The target is an alpha/beta fold hydrolase from an unclassified Paenibacillus, and the chain used here may be only one domain of it.

Target sequence: MQLYETMVNNQGVYIHVAEVHRKLRNEQTSLVIIPGLSESAEDYIAIMEKLTPRHIVVITLRGRGRSDSPASGYTLEDHISDIDAAICHLELEQFVLMGYSRGVSYQLGYAVQNPERIQV

Starting nanobody: QVKLEESGGGLVQAGGSLRLSCAASGSTDSIYDVGWFRQAPGKEREFVADIGWDSGSTYYADSVKGRFTIYRDNYKNTVYLQMNSLKPEDTAVYYCNADEKYTPKQYWGQGTQVTVSS

Computed backbone of the complex, before any changes:
Amino acid sequence: MQLYETMVNNQGVYIHVAEVHRKLRNEQTSLVIIPGLSESAEDYIAIMEKLTPRHIVVITLRGRGRSDSPASGYTLEDHISDIDAAICHLELEQFVLMGYSRGVSYQLGYAVQNPERIQV
Amino acid sequence: QVKLEESGGGLVQAGGSLRLSCAASGSTDSIYDVGWFRQAPGKEREFVADIGWDSGSTYYADSVKGRFTIYRDNYKNTVYLQMNSLKPEDTAVYYCNADEKYTPKQYWGQGTQVTVSS
Repeated sequence: MQLYETMVNNQGVYIHVAEVHRKLRNEQTSLVIIPGLSESAEDYIAIMEKLTPRHIVVITLRGRGRSDSPASGYTLEDHISDIDAAICHLELEQFVLMGYSRGVSYQLGYAVQNPERIQV
Repeated sequence: QVKLEESGGGLVQAGGSLRLSCAASGSTDSIYDVGWFRQAPGKEREFVADIGWDSGSTYYADSVKGRFTIYRDNYKNTVYLQMNSLKPEDTAVYYCNADEKYTPKQYWGQGTQVTVSS
């Protein structure tokens, strides 16, 4: 399993993005996962080995994991902007968006703002 | 910039073998992995195999597992696809693809034709 990791600069807040099976984005629509507050990308990478192989992206939002933890700027819009920055960096046009726990709220906010990018 | 050049395609009888080559040039230290895709006439391009540029970790499509082997020459910037036990359904144009380490940029070769006759 090929693991890609990068830090995406969202207006000075650096957001950790992990991907597995990037080449498979050419086969099947990518799955984008937004972890909850107490979760890490490593938790999802371990589970991804048990799933059907596909391109999977994990975006760790501000204030958790390897992402920056600024002193302020934790509004809904700030979290949505983290998702958008990662998606734009990856140049994903359409994808399935999946959230866990509080990540569901942020993904729903993103999906409302960007309905053309979301595949159900 | 990375440039990819495929070679080694040709005509082979079913049950035969071919080895494809993908030579990389340019900013090759920016490469994260190199893989192969194929496209048969009237079909969508499909994944075949992938190898990590530095790690050597491999991954194969189910349709080619046990028949195809992807590997890199550590002294050349070249990735190989050894194709054994070829079947007519393996007939396609084979494309080499490289992904960059830190950006979503990817590079494609021009393609090389593989034709497997029955």

Every structure and every binding outcome described here is a computed prediction, not a measurement, and would need experiments to confirm it.

The first mutant carries two swaps, Y32H in CDR1 and Y102N in CDR3, with residues numbered straight along each chain. The pair is favored by the calculation and becomes the current lead. In the starting design, Y32 hydrogen-bonds to the backbone of the target's L3 and rests against L3 and Y4. H32 keeps that hydrogen bond and the contact with Y4. Y102 only grazes T6 and H89, whereas N102 makes a backbone hydrogen bond to H89. That extra bond may help, but the two swaps come together, so neither can claim the gain.

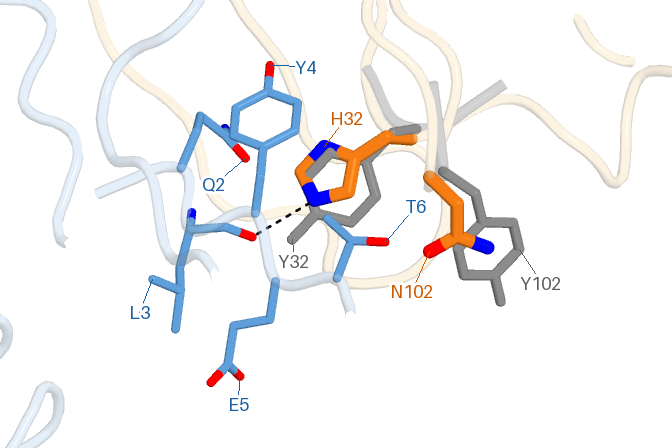
Close-up of Y32H and Y102N near target residues Q2, L3, Y4, E5 and T6, with the old side chains in gray, the new ones in orange and the target in blue. Dashes in these pictures mark polar contacts in a single prediction; only those that persist from model to model count as bonds in the text.

The next mutant puts the tyrosine back with H32Y and adds P104T in CDR3. This combination is strongly disfavored by the calculation, so the current lead stays. Y32 regains its contact with L3 and hydrogen-bonds to the backbones of L3 and Y4. P104 had sat against H89, L90 and E91; T104 still touches H89 and L90 and hydrogen-bonds to E91. The backbone bond from N102 to H89 disappears, which may be part of the cost, but the contacts don't account for so large a drop.

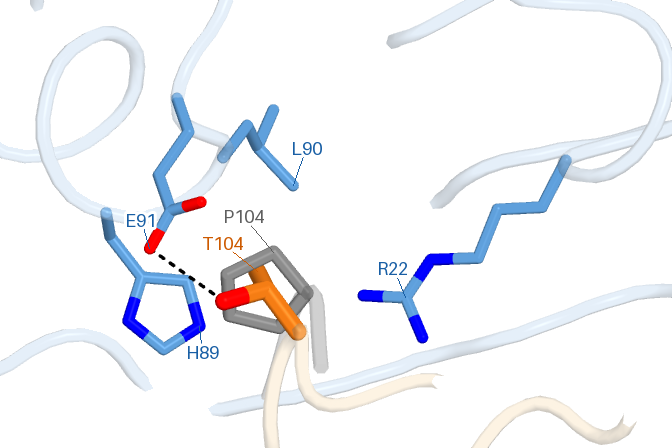
Close-up of P104T near target residues R22, H89, L90 and E91.

H32D, in CDR1, is tested alone. It is disfavored by the calculation, and H32 remains. The aspartate still touches Y4 but loses the hydrogen bond to the backbone of L3. Elsewhere, D50 gains a salt bridge with K23, while Q106 gives up a hydrogen bond to R25. A likely reason for the loss is that aspartate is smaller and has no aromatic ring to lay against Y4.

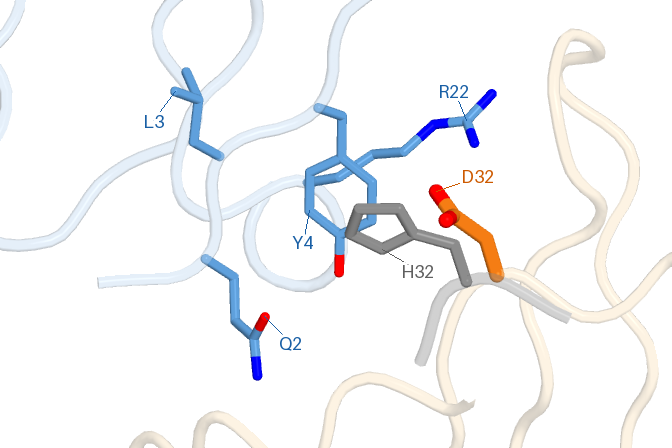
Close-up of H32D near target residues Q2, L3, Y4 and R22.

Now come S57Q in CDR2 and P104H in CDR3. Together they are strongly disfavored by the calculation, and neither is kept. S57 bonds to the target's Q2 through both its backbone and its side chain; Q57 keeps only the backbone bond. H104 still reaches L90 and E91 but trades H89 for R22, and the backbone bond from N102 to H89 is lost as well. The bulkier side chains may disturb a close fit, though the pair doesn't show which one matters more.

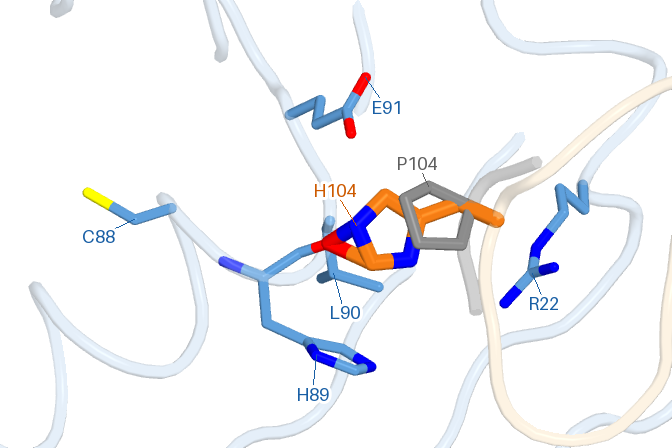
Close-up of P104H near target residues R22, C88, H89, L90 and E91.

This mutant joins D33L in CDR1 to N102T in CDR3. The pair is strongly disfavored by the calculation, and the current lead is unchanged. D33 had hydrogen-bonded to Y4 and formed a salt bridge with K23, while N102 held H89 through its backbone. With both swaps in place the model finds no binding pose it trusts, so there are no new contacts to read. Leucine can offer neither charge nor a side-chain hydrogen bond, which may contribute.

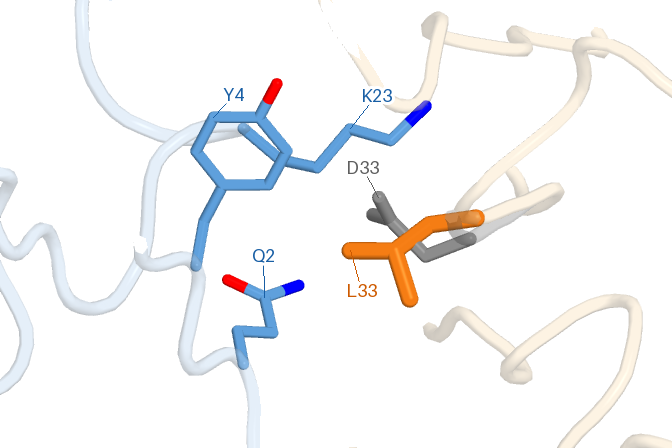
Close-up of D33L near target residues Q2, Y4 and K23.

G35Y, in CDR1, is paired with S57T in CDR2. The calculation strongly disfavors the result, and both are dropped. G35 only grazes K23, and S57 holds Q2 as before. The mutant gives no reliable pose. Tyrosine is far larger than glycine and may simply not fit at position 35, but S57T came along with it, so this remains a guess.

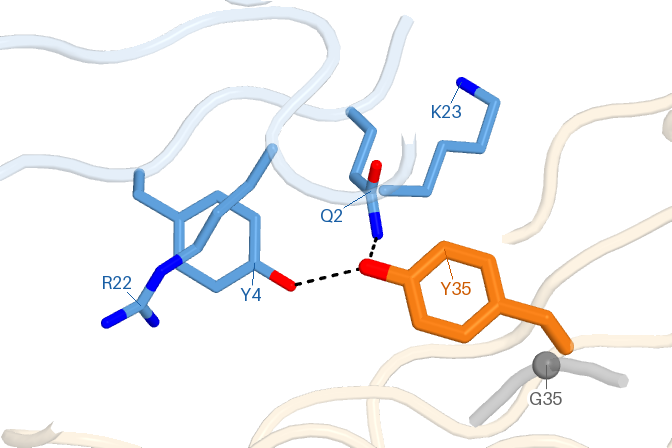
Close-up of G35Y near target residues Q2, Y4, R22 and K23.

D50S in CDR2 and D99T in CDR3 are made together. They are strongly disfavored by the calculation, and both aspartates stay. D50 rests against Q2 and K23; D99 sits against R22 and forms salt bridges with K23 and R25. Again no dependable pose emerges. The pair removes two negative charges facing a positively charged patch of the target, a plausible reason for the failure.

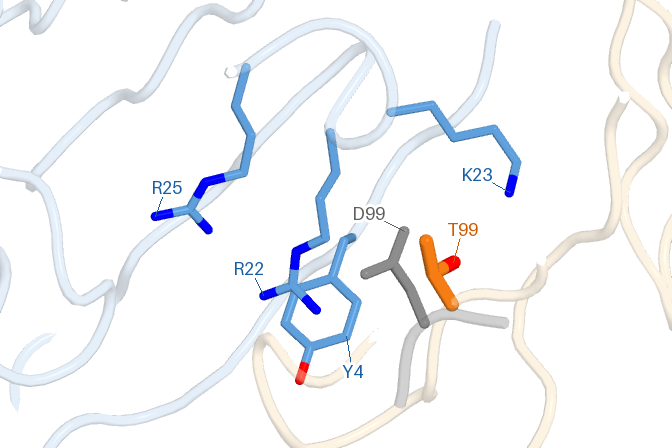
Close-up of D99T near target residues Y4, R22, K23 and R25.

Next are V34Y in CDR1 and Y59V in CDR2. The calculation neither favors nor disfavors them, and the current lead is retained. Position 34 only grazes K23 with either side chain. Y59 rests against H21 and P53, and V59 keeps just P53. S57 gains a hydrogen bond to the backbone of M1, while D99 loses its salt bridge with R25 and N97 its backbone bond to K23. These gains and losses may roughly cancel.

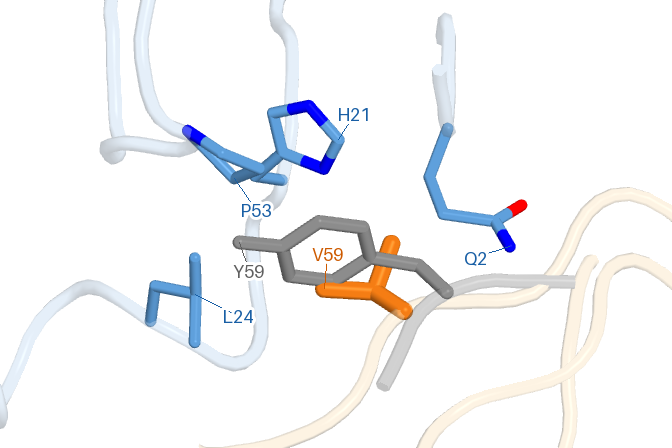
Close-up of Y59V near target residues Q2, H21, L24 and P53.

G35N in CDR1 and S57F in CDR2 form the following mutant. It is strongly disfavored by the calculation and is set aside. G35 makes almost no contact of its own, whereas S57 bonds to Q2 through backbone and side chain. No credible pose is found for the double mutant. Phenylalanine is large and cannot replace serine's side-chain hydrogen bond, which may hurt, though G35N could be equally to blame.

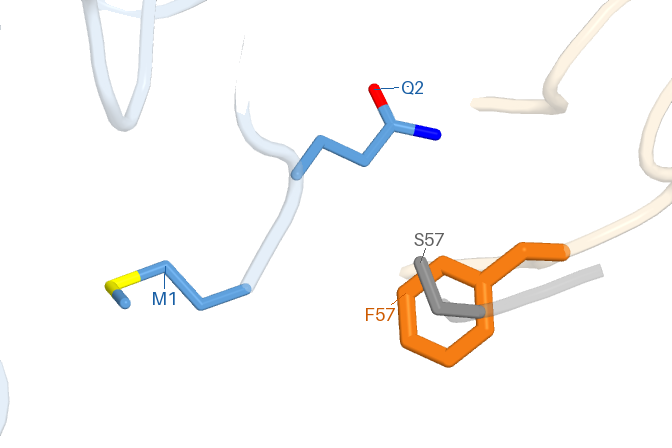
Close-up of S57F near target residues M1 and Q2.

D99R, in CDR3, is a single swap. It is strongly disfavored by the calculation, so D99 stays. The aspartate forms salt bridges with K23 and R25 and sits against R22. With arginine the model has no pose it can stand behind. The likely reason is charge: a positive side chain replaces a negative one beside three positive target residues, turning attraction into repulsion.

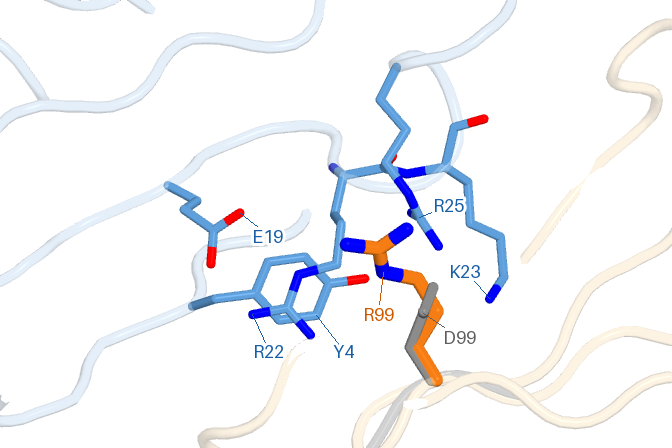
Close-up of D99R, laid onto the earlier design's pose, near target residues Y4, E19, R22, K23 and R25.

Two CDR3 swaps follow, E100V and N102S. The calculation rates them about level with the current lead, which is kept. Position 100 bonds to R22 through its backbone, and V100 does the same. S102 keeps the backbone bond to H89 and adds one to T6. Because the key bonds here come from the backbone, the side chains can probably vary at little cost.

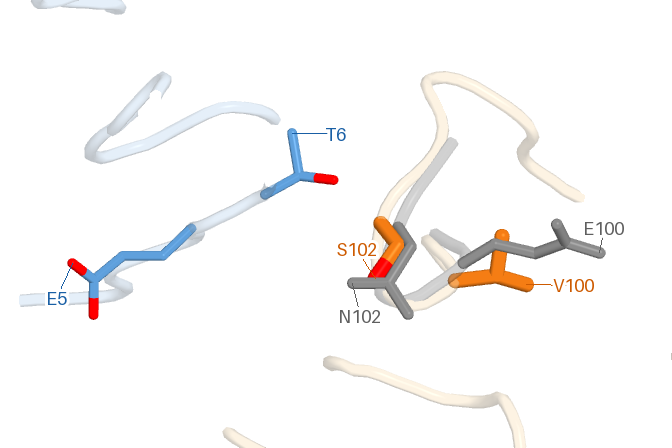
Close-up of N102S and E100V near target residues E5 and T6.

S55E, in CDR2, is made alone. It leaves the predicted outcome essentially unchanged, and S55 stays. Serine and glutamate both only brush Q2. A side chain with so little contact probably has little influence, even when it gains a negative charge.

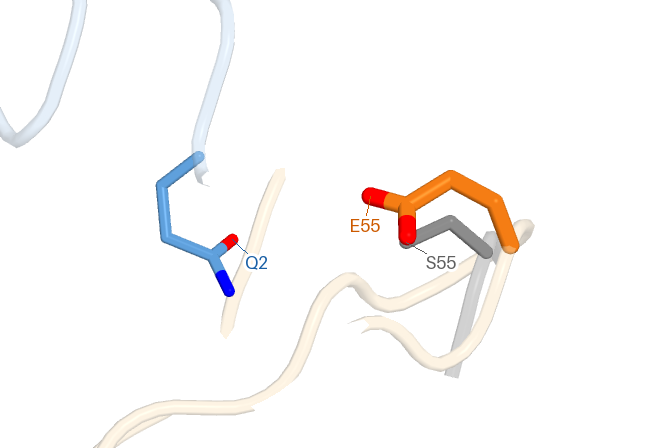
Close-up of S55E near target residue Q2.

D33T, in CDR1, is also a single swap. It is favored by the calculation and is carried forward. D33 had a salt bridge with K23 as well as a hydrogen bond to Y4. T33 gives up the salt bridge but keeps the bond to Y4 and rests against Q2 and K23. Around it, D50 and the backbone of G52 both gain hydrogen bonds to Q2, and S57 gains one to the backbone of M1, while D99 loses its salt bridge with R25. Threonine, small and polar, seems to suit this spot, and the new bonds to Q2 and M1 may outweigh the lost charge pairs.

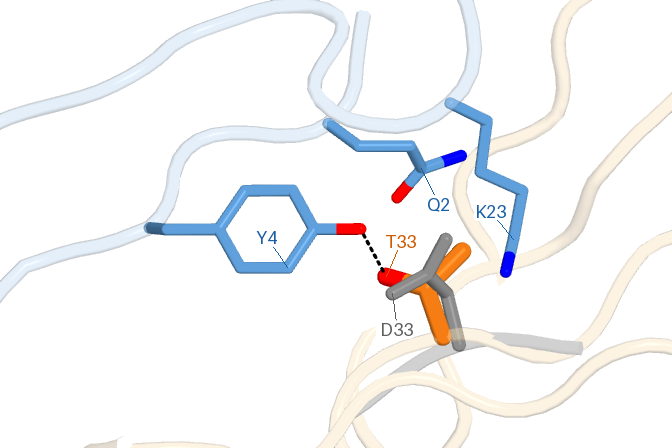
Close-up of D33T near target residues Q2, Y4 and K23.

With T33 in place, the next mutant has D50E and Y59H, both in CDR2. This pair is strongly disfavored by the calculation, and the current lead holds. E50 still sits against Q2 and K23 but loses D50's hydrogen bond to Q2. H59 only grazes H21 and no longer reaches P53, and the backbone bond from G52 to Q2 goes too. Keeping the negative charge at 50 is evidently not enough here; the longer side chain and the lost contact at 59 may both contribute.

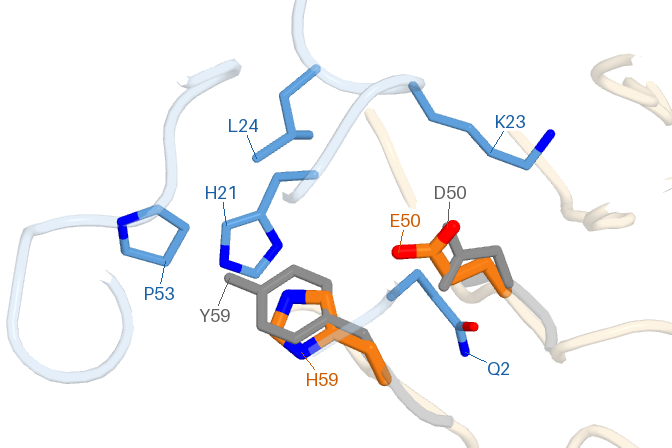
Close-up of D50E and Y59H near target residues Q2, H21, K23, L24 and P53.

T33Q in CDR1 is combined with I51V in CDR2. The calculation strongly disfavors them, and T33 remains. Q33 keeps the hydrogen bond to Y4 and touches Q2 and Y4, but no longer K23. Position 51 grazes Q2 either way. G52 loses its backbone bond to Q2 and P104 its contact with H89, although D99 regains a salt bridge with R25. Glutamine is polar like threonine but larger, so size may be the trouble.

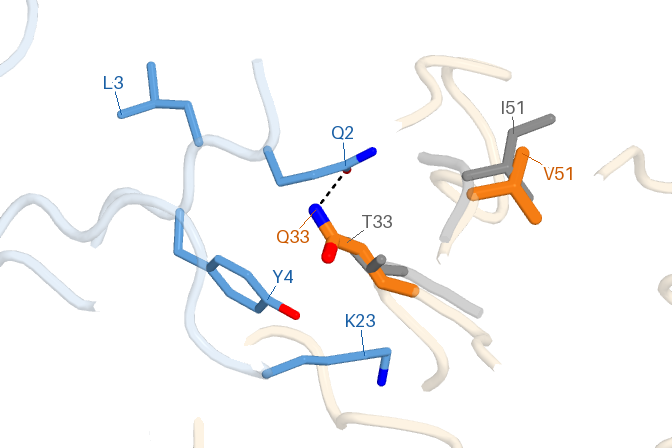
Close-up of T33Q and I51V near target residues Q2, L3, Y4 and K23.

The following mutant returns aspartate to CDR1 with T33D and adds D50N in CDR2. It is disfavored by the calculation, and both swaps are dropped. D33 recovers its salt bridge with K23 but loses the contacts with Q2 and Y4. N50 hydrogen-bonds to K23 yet no longer touches Q2, and D99 lets go of Y4. S57 and Y59 pick up some contacts, though not enough to compensate. Asparagine lacks the negative charge that suits K23, which may be part of the reason.

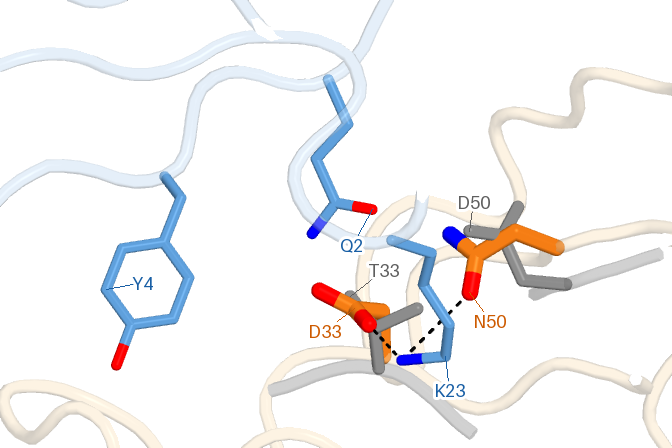
Close-up of T33D and D50N near target residues Q2, Y4 and K23.

N102Y and T103S are neighboring swaps in CDR3. They make no real difference by the calculation, and the current lead stays. N102 hydrogen-bonds to T6 with its side chain and to H89 with its backbone; Y102 makes backbone bonds to both and rests against T6. S103 keeps the backbone bond to R22 that T103 makes. The main bonds survive, which probably explains the tie.

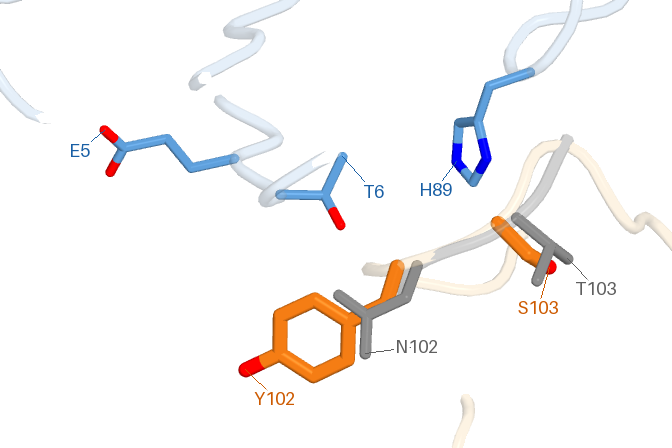
Close-up of N102Y and T103S near target residues E5, T6 and H89.

Another CDR3 pair is K101A with Q106D. It is favored by the calculation and becomes the current lead. K101 only grazes E5, while A101 makes a backbone hydrogen bond to R22. Q106 has no steady contact with the target, and D106 forms a salt bridge with R25. P104 loses its contact with H89. Trading a positive charge for a neutral residue and a neutral one for a negative charge should suit this basic patch, but the two effects are not separated.

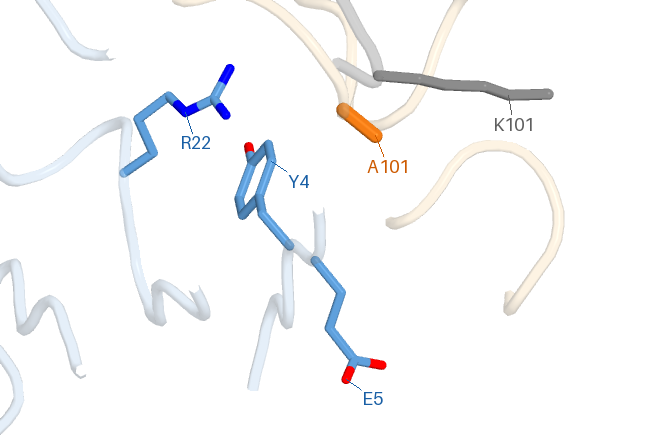
Close-up of K101A near target residues Y4, E5 and R22.

D99T and T103Q, again in CDR3, are made on that background. The pair is strongly disfavored by the calculation, and neither is carried forward. D99 hydrogen-bonds to Y4, rests against it and forms a salt bridge with K23; T103 bonds to R22 through its backbone. The mutant yields no pose worth trusting. Losing the negative charge at 99 is a likely cause, though T103Q may add to it.

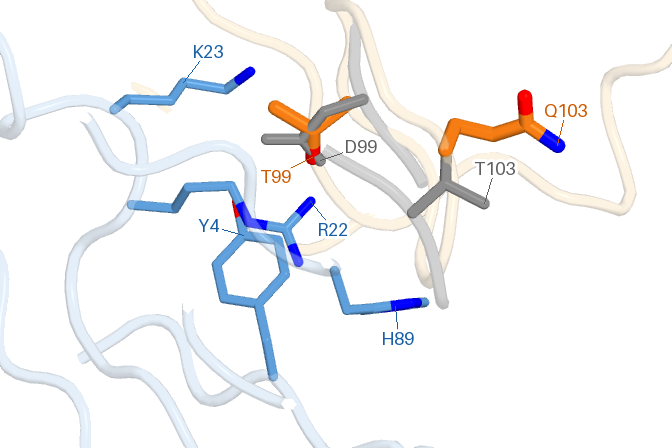
Close-up of D99T and T103Q, laid onto the earlier design's pose, near target residues Y4, R22, K23 and H89.

The best design overall is therefore the one with Y32H, D33T, K101A, Y102N and Q106D, and it is strongly favored by the calculation over the starting nanobody.

Best design: QVKLEESGGGLVQAGGSLRLSCAASGSTDSIHTVGWFRQAPGKEREFVADIGWDSGSTYYADSVKGRFTIYRDNYKNTVYLQMNSLKPEDTAVYYCNADEANTPKDYWGQGTQVTVSS

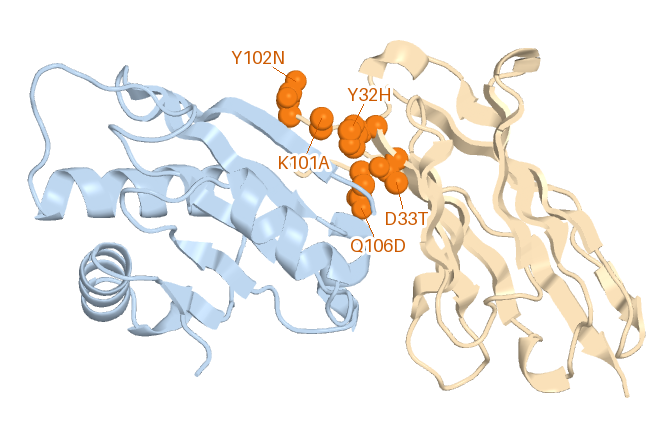
The whole complex of the best design, with the target in pale blue, the binder in pale orange and the side chains that differ from the start as orange spheres.

What the predictions favor for this target is a binder that meets its basic stretch, R22, K23 and R25, with negative charge. D99 is the clearest case: arginine alone fails there, and threonine fails in both pairs that include it. D50 also appears to matter, since serine, glutamate and asparagine all do worse, though always with a partner swap. D106 looks helpful opposite R25, with K101A sharing the credit. Acid is not welcome everywhere, however. At 33, small, polar T33 beats aspartate in a direct test, and leucine and glutamine fare badly in pairs. At 32, histidine beats aspartate, while its comparison with tyrosine stays unresolved.

Near Q2 and M1, a small S57 looks safest, and G35 is probably best left as glycine, although the swaps at these two positions were never tested apart from others. P104, beside L90 and E91, is also worth keeping, with the same caution. Y59 tolerates valine but not, in its pair, histidine. Positions 55, 100 and 102 look more forgiving: serine or tyrosine at 102 does about as well as asparagine. The things to avoid are positive charge at 99, loss of the acids facing K23, and bulk at 35 or 57.